# Mutating a nanobody against an HPt domain-containing protein

The target is an HPt domain-containing protein from Flavobacteriales.

Target sequence: MEKLYSLDFVREMAGGNEEFVKQLLELFVQTVPESVDLINKHYANNDFDALGKEAHKLKSTISTVQIPSFIDKIKEMEEIGKTGTGLERLPVLMEEFNATIPKAVEQVKEEL

Starting nanobody, numbered sequentially along its chain: EVQLVESGGGLVQAGGSLRLSCVASGITDDNDIMAWYRQPPGNERDWVATIFLGLPNAADSVKGRFTVSRDNAKNTLYLQMNSLEPEDTATYYCWDSAYWIWGQGTLVTVSS

A model of the two together, with the target as the first chain:
């Protein structure tokens, strides 16, 4: 199965402290599904400002575990929500979001 | 707009102590990673310490001497620096994962 994430950045920030890495991954697994639910809720309600704010928060988490297939896409979702421009891109981005991020969560769980 | 403002730098003799502060305006999320980096004169920026959910981690070169902490109620990151050495002379920068932003830096000069 293709690995959707990288721990290189987290390990740099941890300076070789594997317990710190483990605790960060546990947070990822615990909090990201909630963010996925919130993003989908905001999209369904056309609350694009809230979607962009939640994408911003999730961007921090995604950048930490470095999901390369979605790093630029989460930035685009954030910008669309922030500016209100580019909304025509959201349906494709949401489809890709829901196909990618839950898989990354399951893969990270296997590291735990 | 989100900003990080460092303070507390100055001139100190070897063996002395300083406490650096970084006030983060506009950040309301406790799940971000915050870190201190430093840039010695004429050199690259080096990682110093990280804090995540109250869990500190520090570079081997400063471990036991520097302590990172965070006051979430004040949105303030601290770096307590003890037993300072001339090699600790650098501009110290605060960093935040939620916005991937840096502060402007605060200069620490340690004289022998």

All structures and binding effects here are inferred by computation rather than observed.

## 1. F52Y

Would the F52Y variant bind more weakly or more strongly than the reference, the best design so far? Probably neither; the predictions are roughly equal. The mutation adds a hydroxyl to an aromatic ring in CDR2. Neither design docks convincingly, so contacts offer no explanation. The starting design remains the reference.

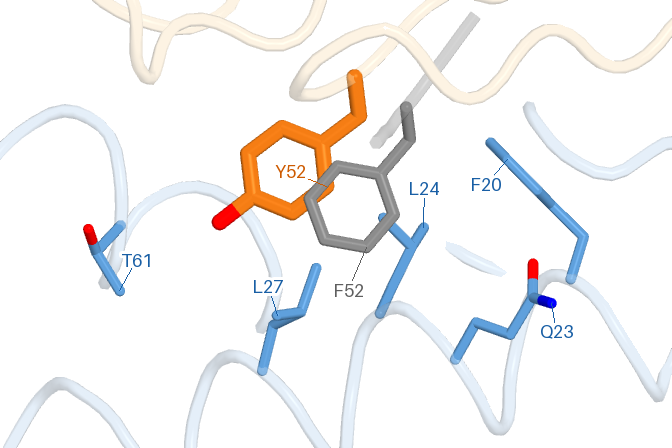
F52Y near target F20, L24 and L27, with the old side chain gray, the new one orange and target residues blue. Each close-up shows one of several predicted models, with close polar atoms joined by dashes; the text goes by what most predictions agree on, which may be fewer bonds.

## 2. L53E and L55E

Are L53E and L55E likely to hurt the interaction? Yes, predicted binding weakens. Two CDR2 leucines become charged glutamates, perhaps removing useful hydrophobic surface, although neither design has a reliable pose to confirm this. Both leucines stay.

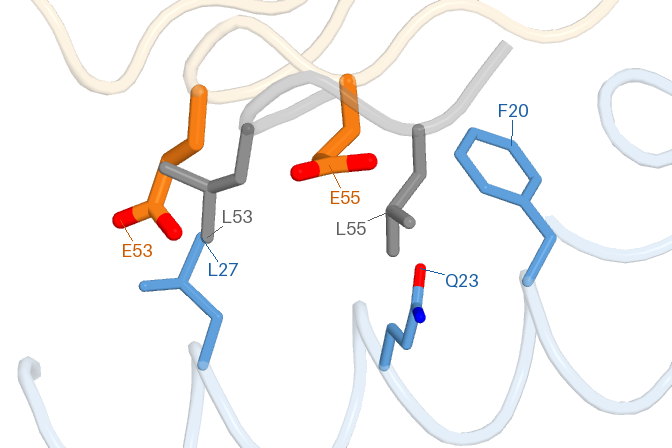
L53E and L55E with target F20, Q23 and L27.

## 3. S97T

Does S97T help or harm binding? Neither, by the prediction. This CDR3 threonine rests on target F9 and hydrogen-bonds to target S60, whereas the serine's placement is uncertain. Those contacts bring no clear gain, so the reference stands.

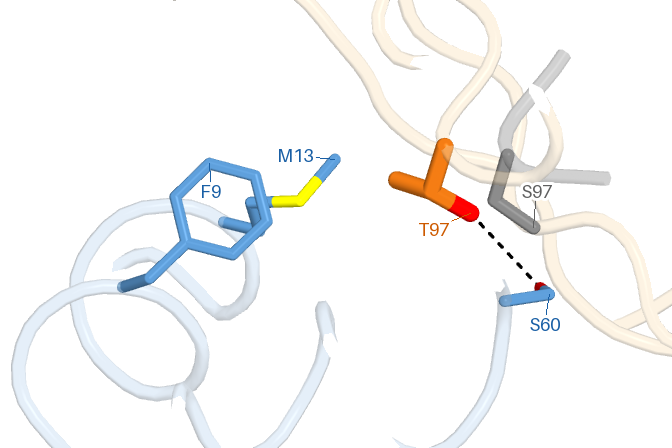
S97T with target F9, M13 and S60.

## 4. D29E, T50M and F52I

Would a variant with D29E, T50M and F52I lose its grip? No, the modelled grip stays about the same. An acidic CDR1 side chain lengthens, and CDR2 gains a methionine while losing a ring. The pose remains uncertain, and none of the mutations is kept.

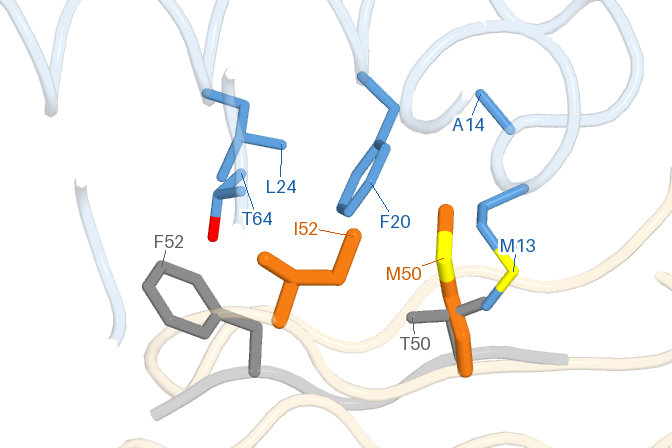
T50M and F52I with target M13, F20 and L24, the old binder overlaid on the new pose.

## 5. T50Q

Is binding tighter or looser after T50Q? The prediction is looser. Glutamine is longer than the CDR2 threonine it replaces and ends in a polar amide, but without a dependable pose the cause is unclear. Binder T50 stays.

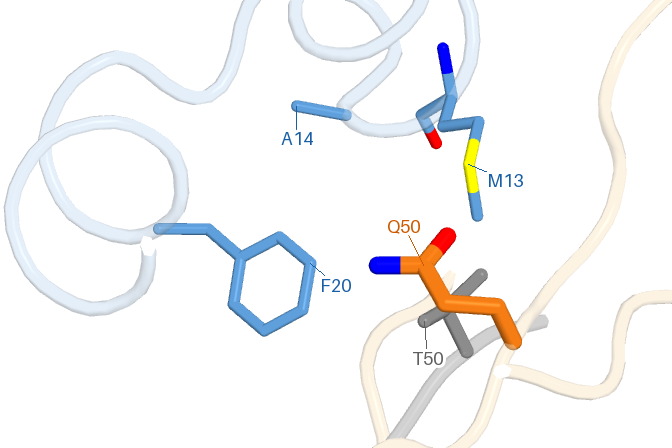
T50Q with target M13, A14 and F20.

## 6. I33L and L53Y

Which binds more strongly, the variant with I33L and L53Y or the reference? The variant is predicted to, and it becomes the reference. A defined pose now emerges, with L33 in CDR1 against target M13 and T64, and Y53 in CDR2 against target L27 and T31. Both plausibly bury nonpolar surface, though their contributions cannot be separated.

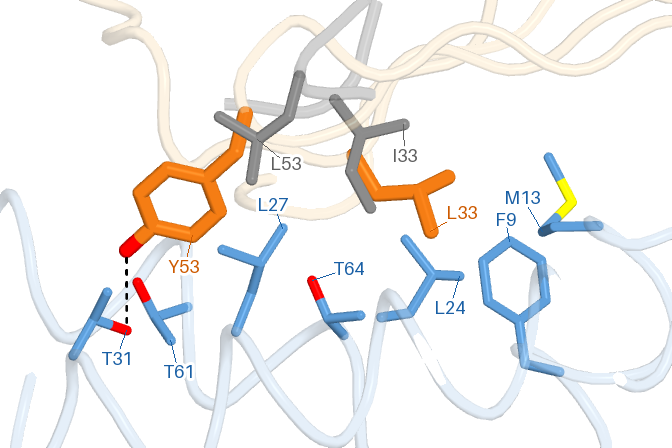
I33L and L53Y with target M13, L27, T31 and T64.

## 7. P56T

Would P56T make binding weaker or stronger? Stronger, according to the model, so it is carried forward. Proline and threonine both merely graze target F20, and binder N31 loses a hydrogen bond to the target's K57 backbone. The contacts do not explain the gain, though removing proline may let CDR2 relax.

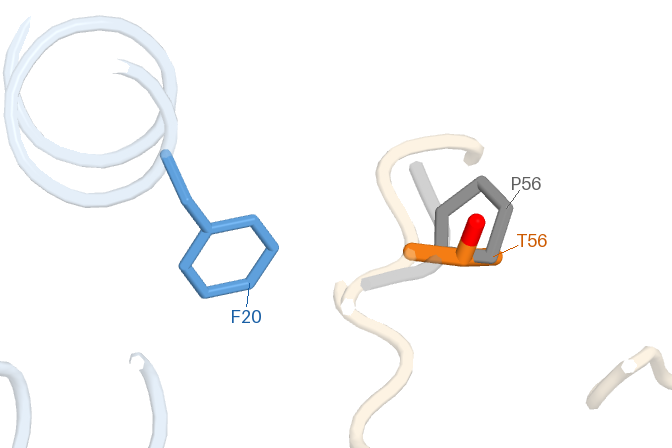
P56T beside target F20.

## 8. F52W and Y53W

Are F52W and Y53W likely to hurt? No, predicted binding is about unchanged. In CDR2, position 52 keeps target L24 but trades L27 for T61 and T64, while position 53 keeps target L27 but trades T31 for F28 and T61. The larger rings seem to rearrange the packing without improving it, and neither is kept.

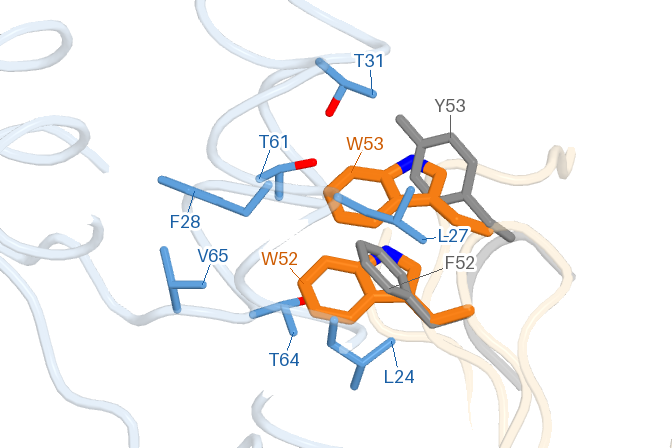
F52W and Y53W with target L24, L27, F28, T61 and T64.

## 9. N57S, S97K and A98L

Do N57S, S97K and A98L help or harm? Together they are predicted to help, and all three join the reference. In CDR2, serine preserves the asparagine's hydrogen bonds to target N17 and the A14 backbone, and also nestles against A14.

In CDR3, the lysine reaches target F9 and hydrogen-bonds to target S63, where serine made only glancing contacts. The leucine extends alanine's contact with target S60 to K59. These gains may outweigh lost packing at binder T50, Y53 and W100, but no single mutation can be credited.

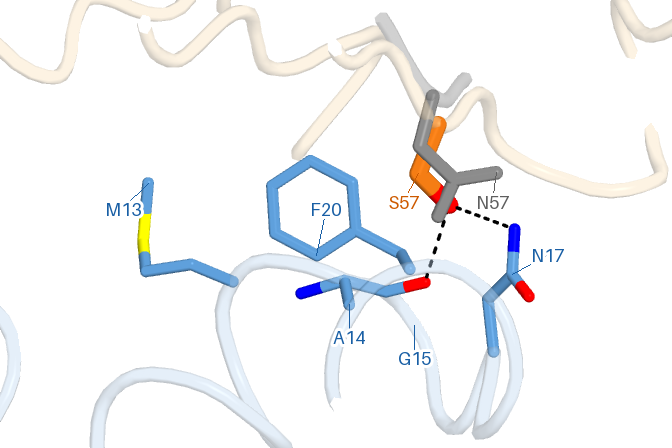
N57S with target A14, N17 and F20.

## 10. S57G

Would the S57G variant lose its grip? Yes, the predicted grip loosens greatly. Glycine gives up the serine's hydrogen bonds to target A14 and N17 and only brushes target F20. Binder framework residues Y37 and W47 also lose contacts around target M13 and G15, suggesting that the serine anchors this whole edge. It stays.

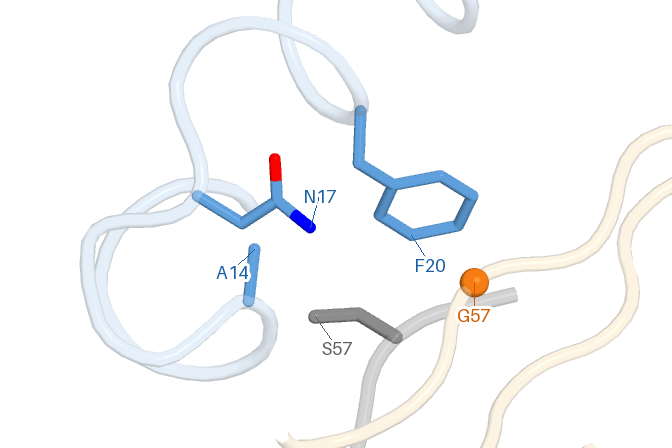
S57G with target A14, N17 and F20.

## 11. A35Y

Is binding tighter or looser after A35Y? Much looser, in the model. At the end of CDR1, tyrosine presses on target M13, which alanine scarcely reaches. However, binder T50 loses its packing on that methionine, and binder S57 its packing on target A14 and N17. The ring probably crowds out its neighbours, and the alanine is retained.

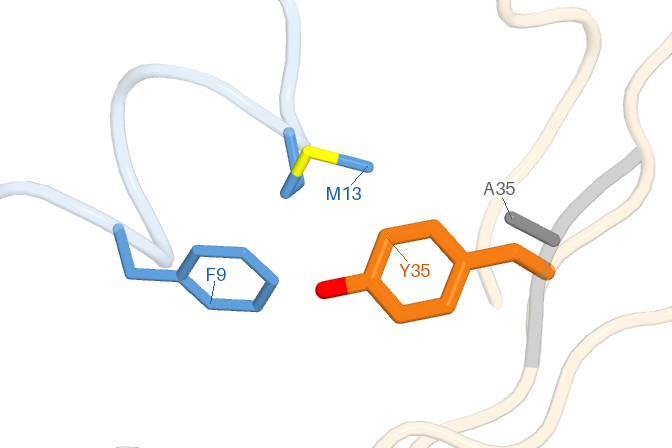
A35Y with target F9 and M13.

## 12. S57Y

Which binds more strongly, the S57Y variant or the reference? The reference is predicted to, by a wide margin, and it stands. Serine fits among target A14, N17 and F20, whereas the tyrosine variant has no reliable pose. Tyrosine also carries a hydroxyl, but its ring is probably too large for this niche.

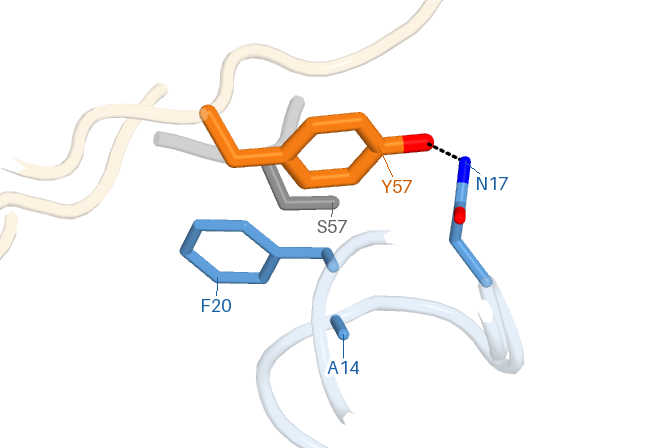
S57Y with target A14, N17 and F20.

## 13. T50W, F52Q and L98N

Would T50W, F52Q and L98N make binding weaker or stronger? Far weaker, by the prediction, so none is kept. In the reference, T50 touches target M13 and hydrogen-bonds to its backbone, F52 lies on target L24, L27 and T64, and L98 meets target K59 and S60. The variant no longer docks convincingly. Added bulk at 50, lost hydrophobic packing at 52 and 98, or both could be responsible.

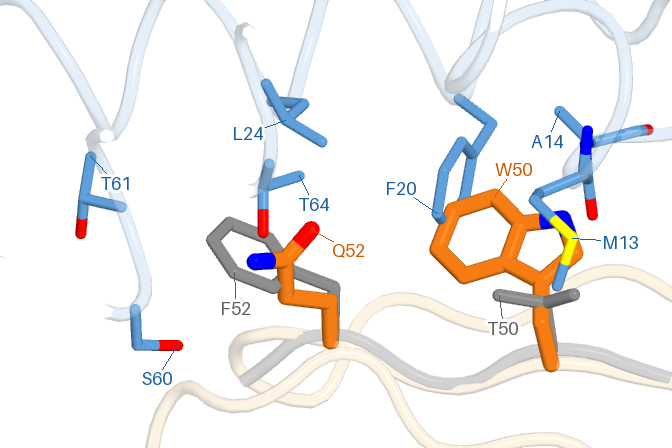
T50W and F52Q with target M13, L24 and T64, the variant overlaid on the earlier pose.

## 14. T28I, F52A and W100E

Are T28I, F52A and W100E likely to hurt? No, they are predicted to help, and this variant becomes the reference. Positions 28 in CDR1 and 100 in CDR3 make no lasting target contact before or after. Alanine at 52 gives up the ring's packing and only skims target F20 and L24.

Meanwhile, binder Y53 gains target L24, binder L55 gains target L27, and binder N31 hydrogen-bonds to target T61, although binder W47 and K97 lose hydrogen bonds. Removing the ring may let its neighbours settle closer, but F52A is not tested alone.

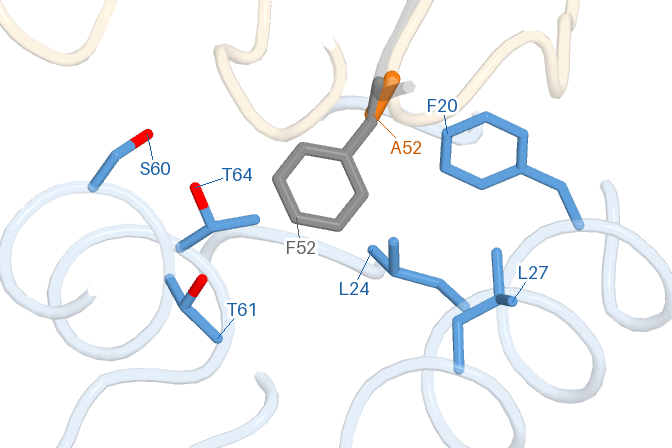
F52A with target F20, L24, L27 and T64.

## 15. D29I and A52V

Do D29I and A52V help or harm? They harm predicted binding and are dropped. In CDR1, isoleucine loses the aspartate's faint contact with target H56 and K57. Valine packs on target F20, L24 and T64 more fully than alanine does, yet binder N31 loses its hydrogen bonds to target T61 and the K57 backbone, and binder W95 leaves target M13. Either mutation could be shifting the fit.

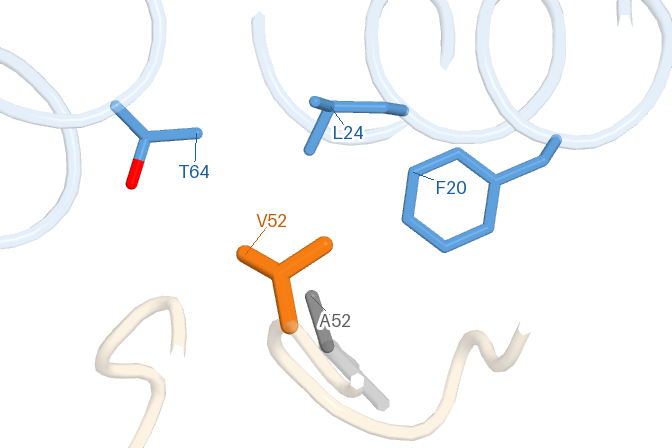
A52V with target F20, L24 and T64.

## 16. N31D

Would the N31D variant lose its grip? Yes, the computed grip loosens, so the asparagine stays. This CDR1 position keeps its hydrogen bonds to target S60 and T61 but loses the one to the target's K57 backbone, and binder D32 loses its bond to target S60. The likely reason is that asparagine's amide can donate to a backbone carbonyl, which aspartate's carboxylate cannot.

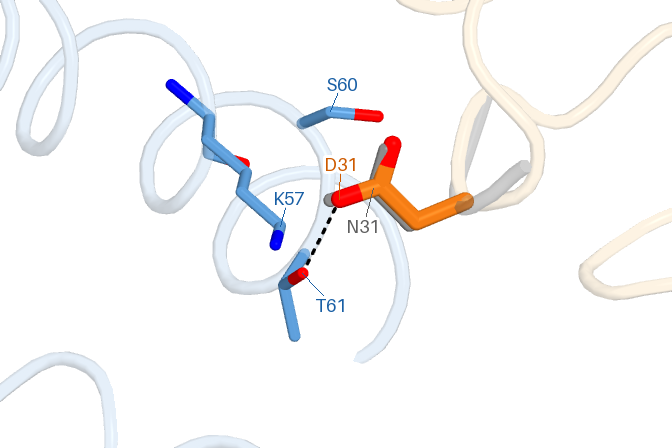
N31D with target K57, S60 and T61.

## 17. N31Y, S57D and Y99M

Is binding tighter or looser after N31Y, S57D and Y99M? Much looser, in the prediction, and the reference stands. Tyrosine at 31 leans on target K57 and forms a backbone hydrogen bond to target T64, but forfeits the asparagine's bonds to target K57, S60 and T61. Aspartate at 57 keeps target N17 and F20 but loses A14. In CDR3, methionine loses the tyrosine's light touch on target H56. Disrupting both polar anchors probably matters, though the mutations' effects are not separated.

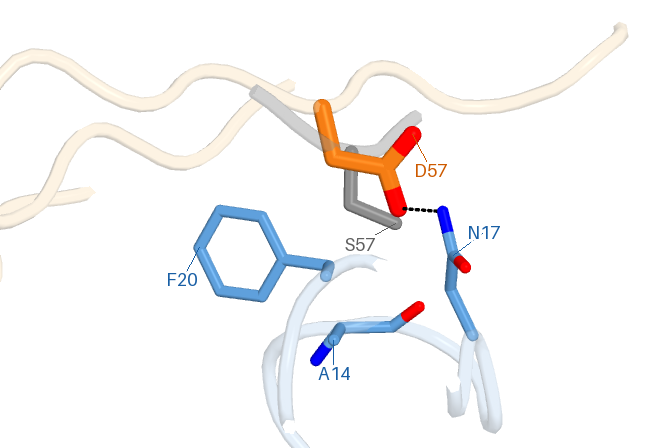
S57D with target A14, N17 and F20.

## The final design

Variant 14 is the best overall, with a confidently modelled interface and far better predicted binding than the start. It carries T28I, I33L, F52A, L53Y, P56T, N57S, S97K, A98L and W100E.

Final sequence: EVQLVESGGGLVQAGGSLRLSCVASGIIDDNDLMAWYRQPPGNERDWVATIAYGLTSAADSVKGRFTVSRDNAKNTLYLQMNSLEPEDTATYYCWDKLYEIWGQGTLVTVSS

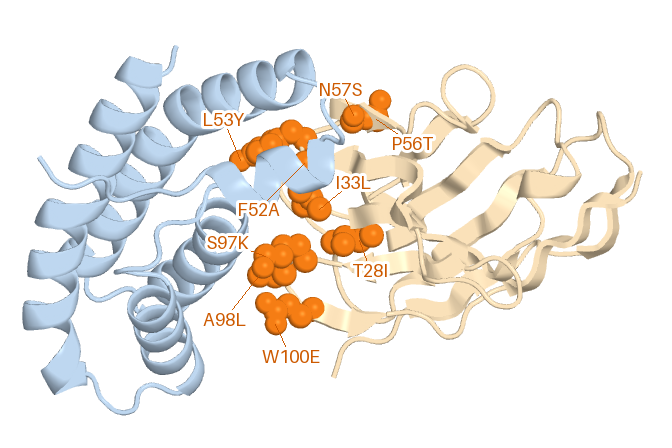
The final complex, with the target pale blue, the binder pale orange and side chains that differ from the start as orange spheres.

## What this target wants

The predictions favor hydrophobic cover for two target patches. Around target F9 and M13, binder L33 and W95 touch both residues, while Y37, W47 and T50 add packing on M13. Along target F20, L24 and L27, binder L55 and Y53 supply aliphatic and aromatic surface, and the tyrosine also hydrogen-bonds to target T31 and T61. In CDR3, the long side chains of K97 and L98 reach target F9 and S63, and K59 and S60, respectively.

They also favor compact polar anchors: serine at binder 57 for target A14 and N17, threonine at 50 for the target's M13 backbone, and asparagine at 31 with D32 beside it for the target's K57 to T61 stretch. Binder 35 is best left small. Position 52 accepts alanine and seems to gain nothing from larger rings.

The predictions argue against tyrosine at binder 35 or 57, glycine at 57, glutamine at 50, aspartate at 31, and glutamates at 53 and 55 together. Added contacts at one position can come with the loss of its neighbours' anchors, so judge each mutation across the whole interface.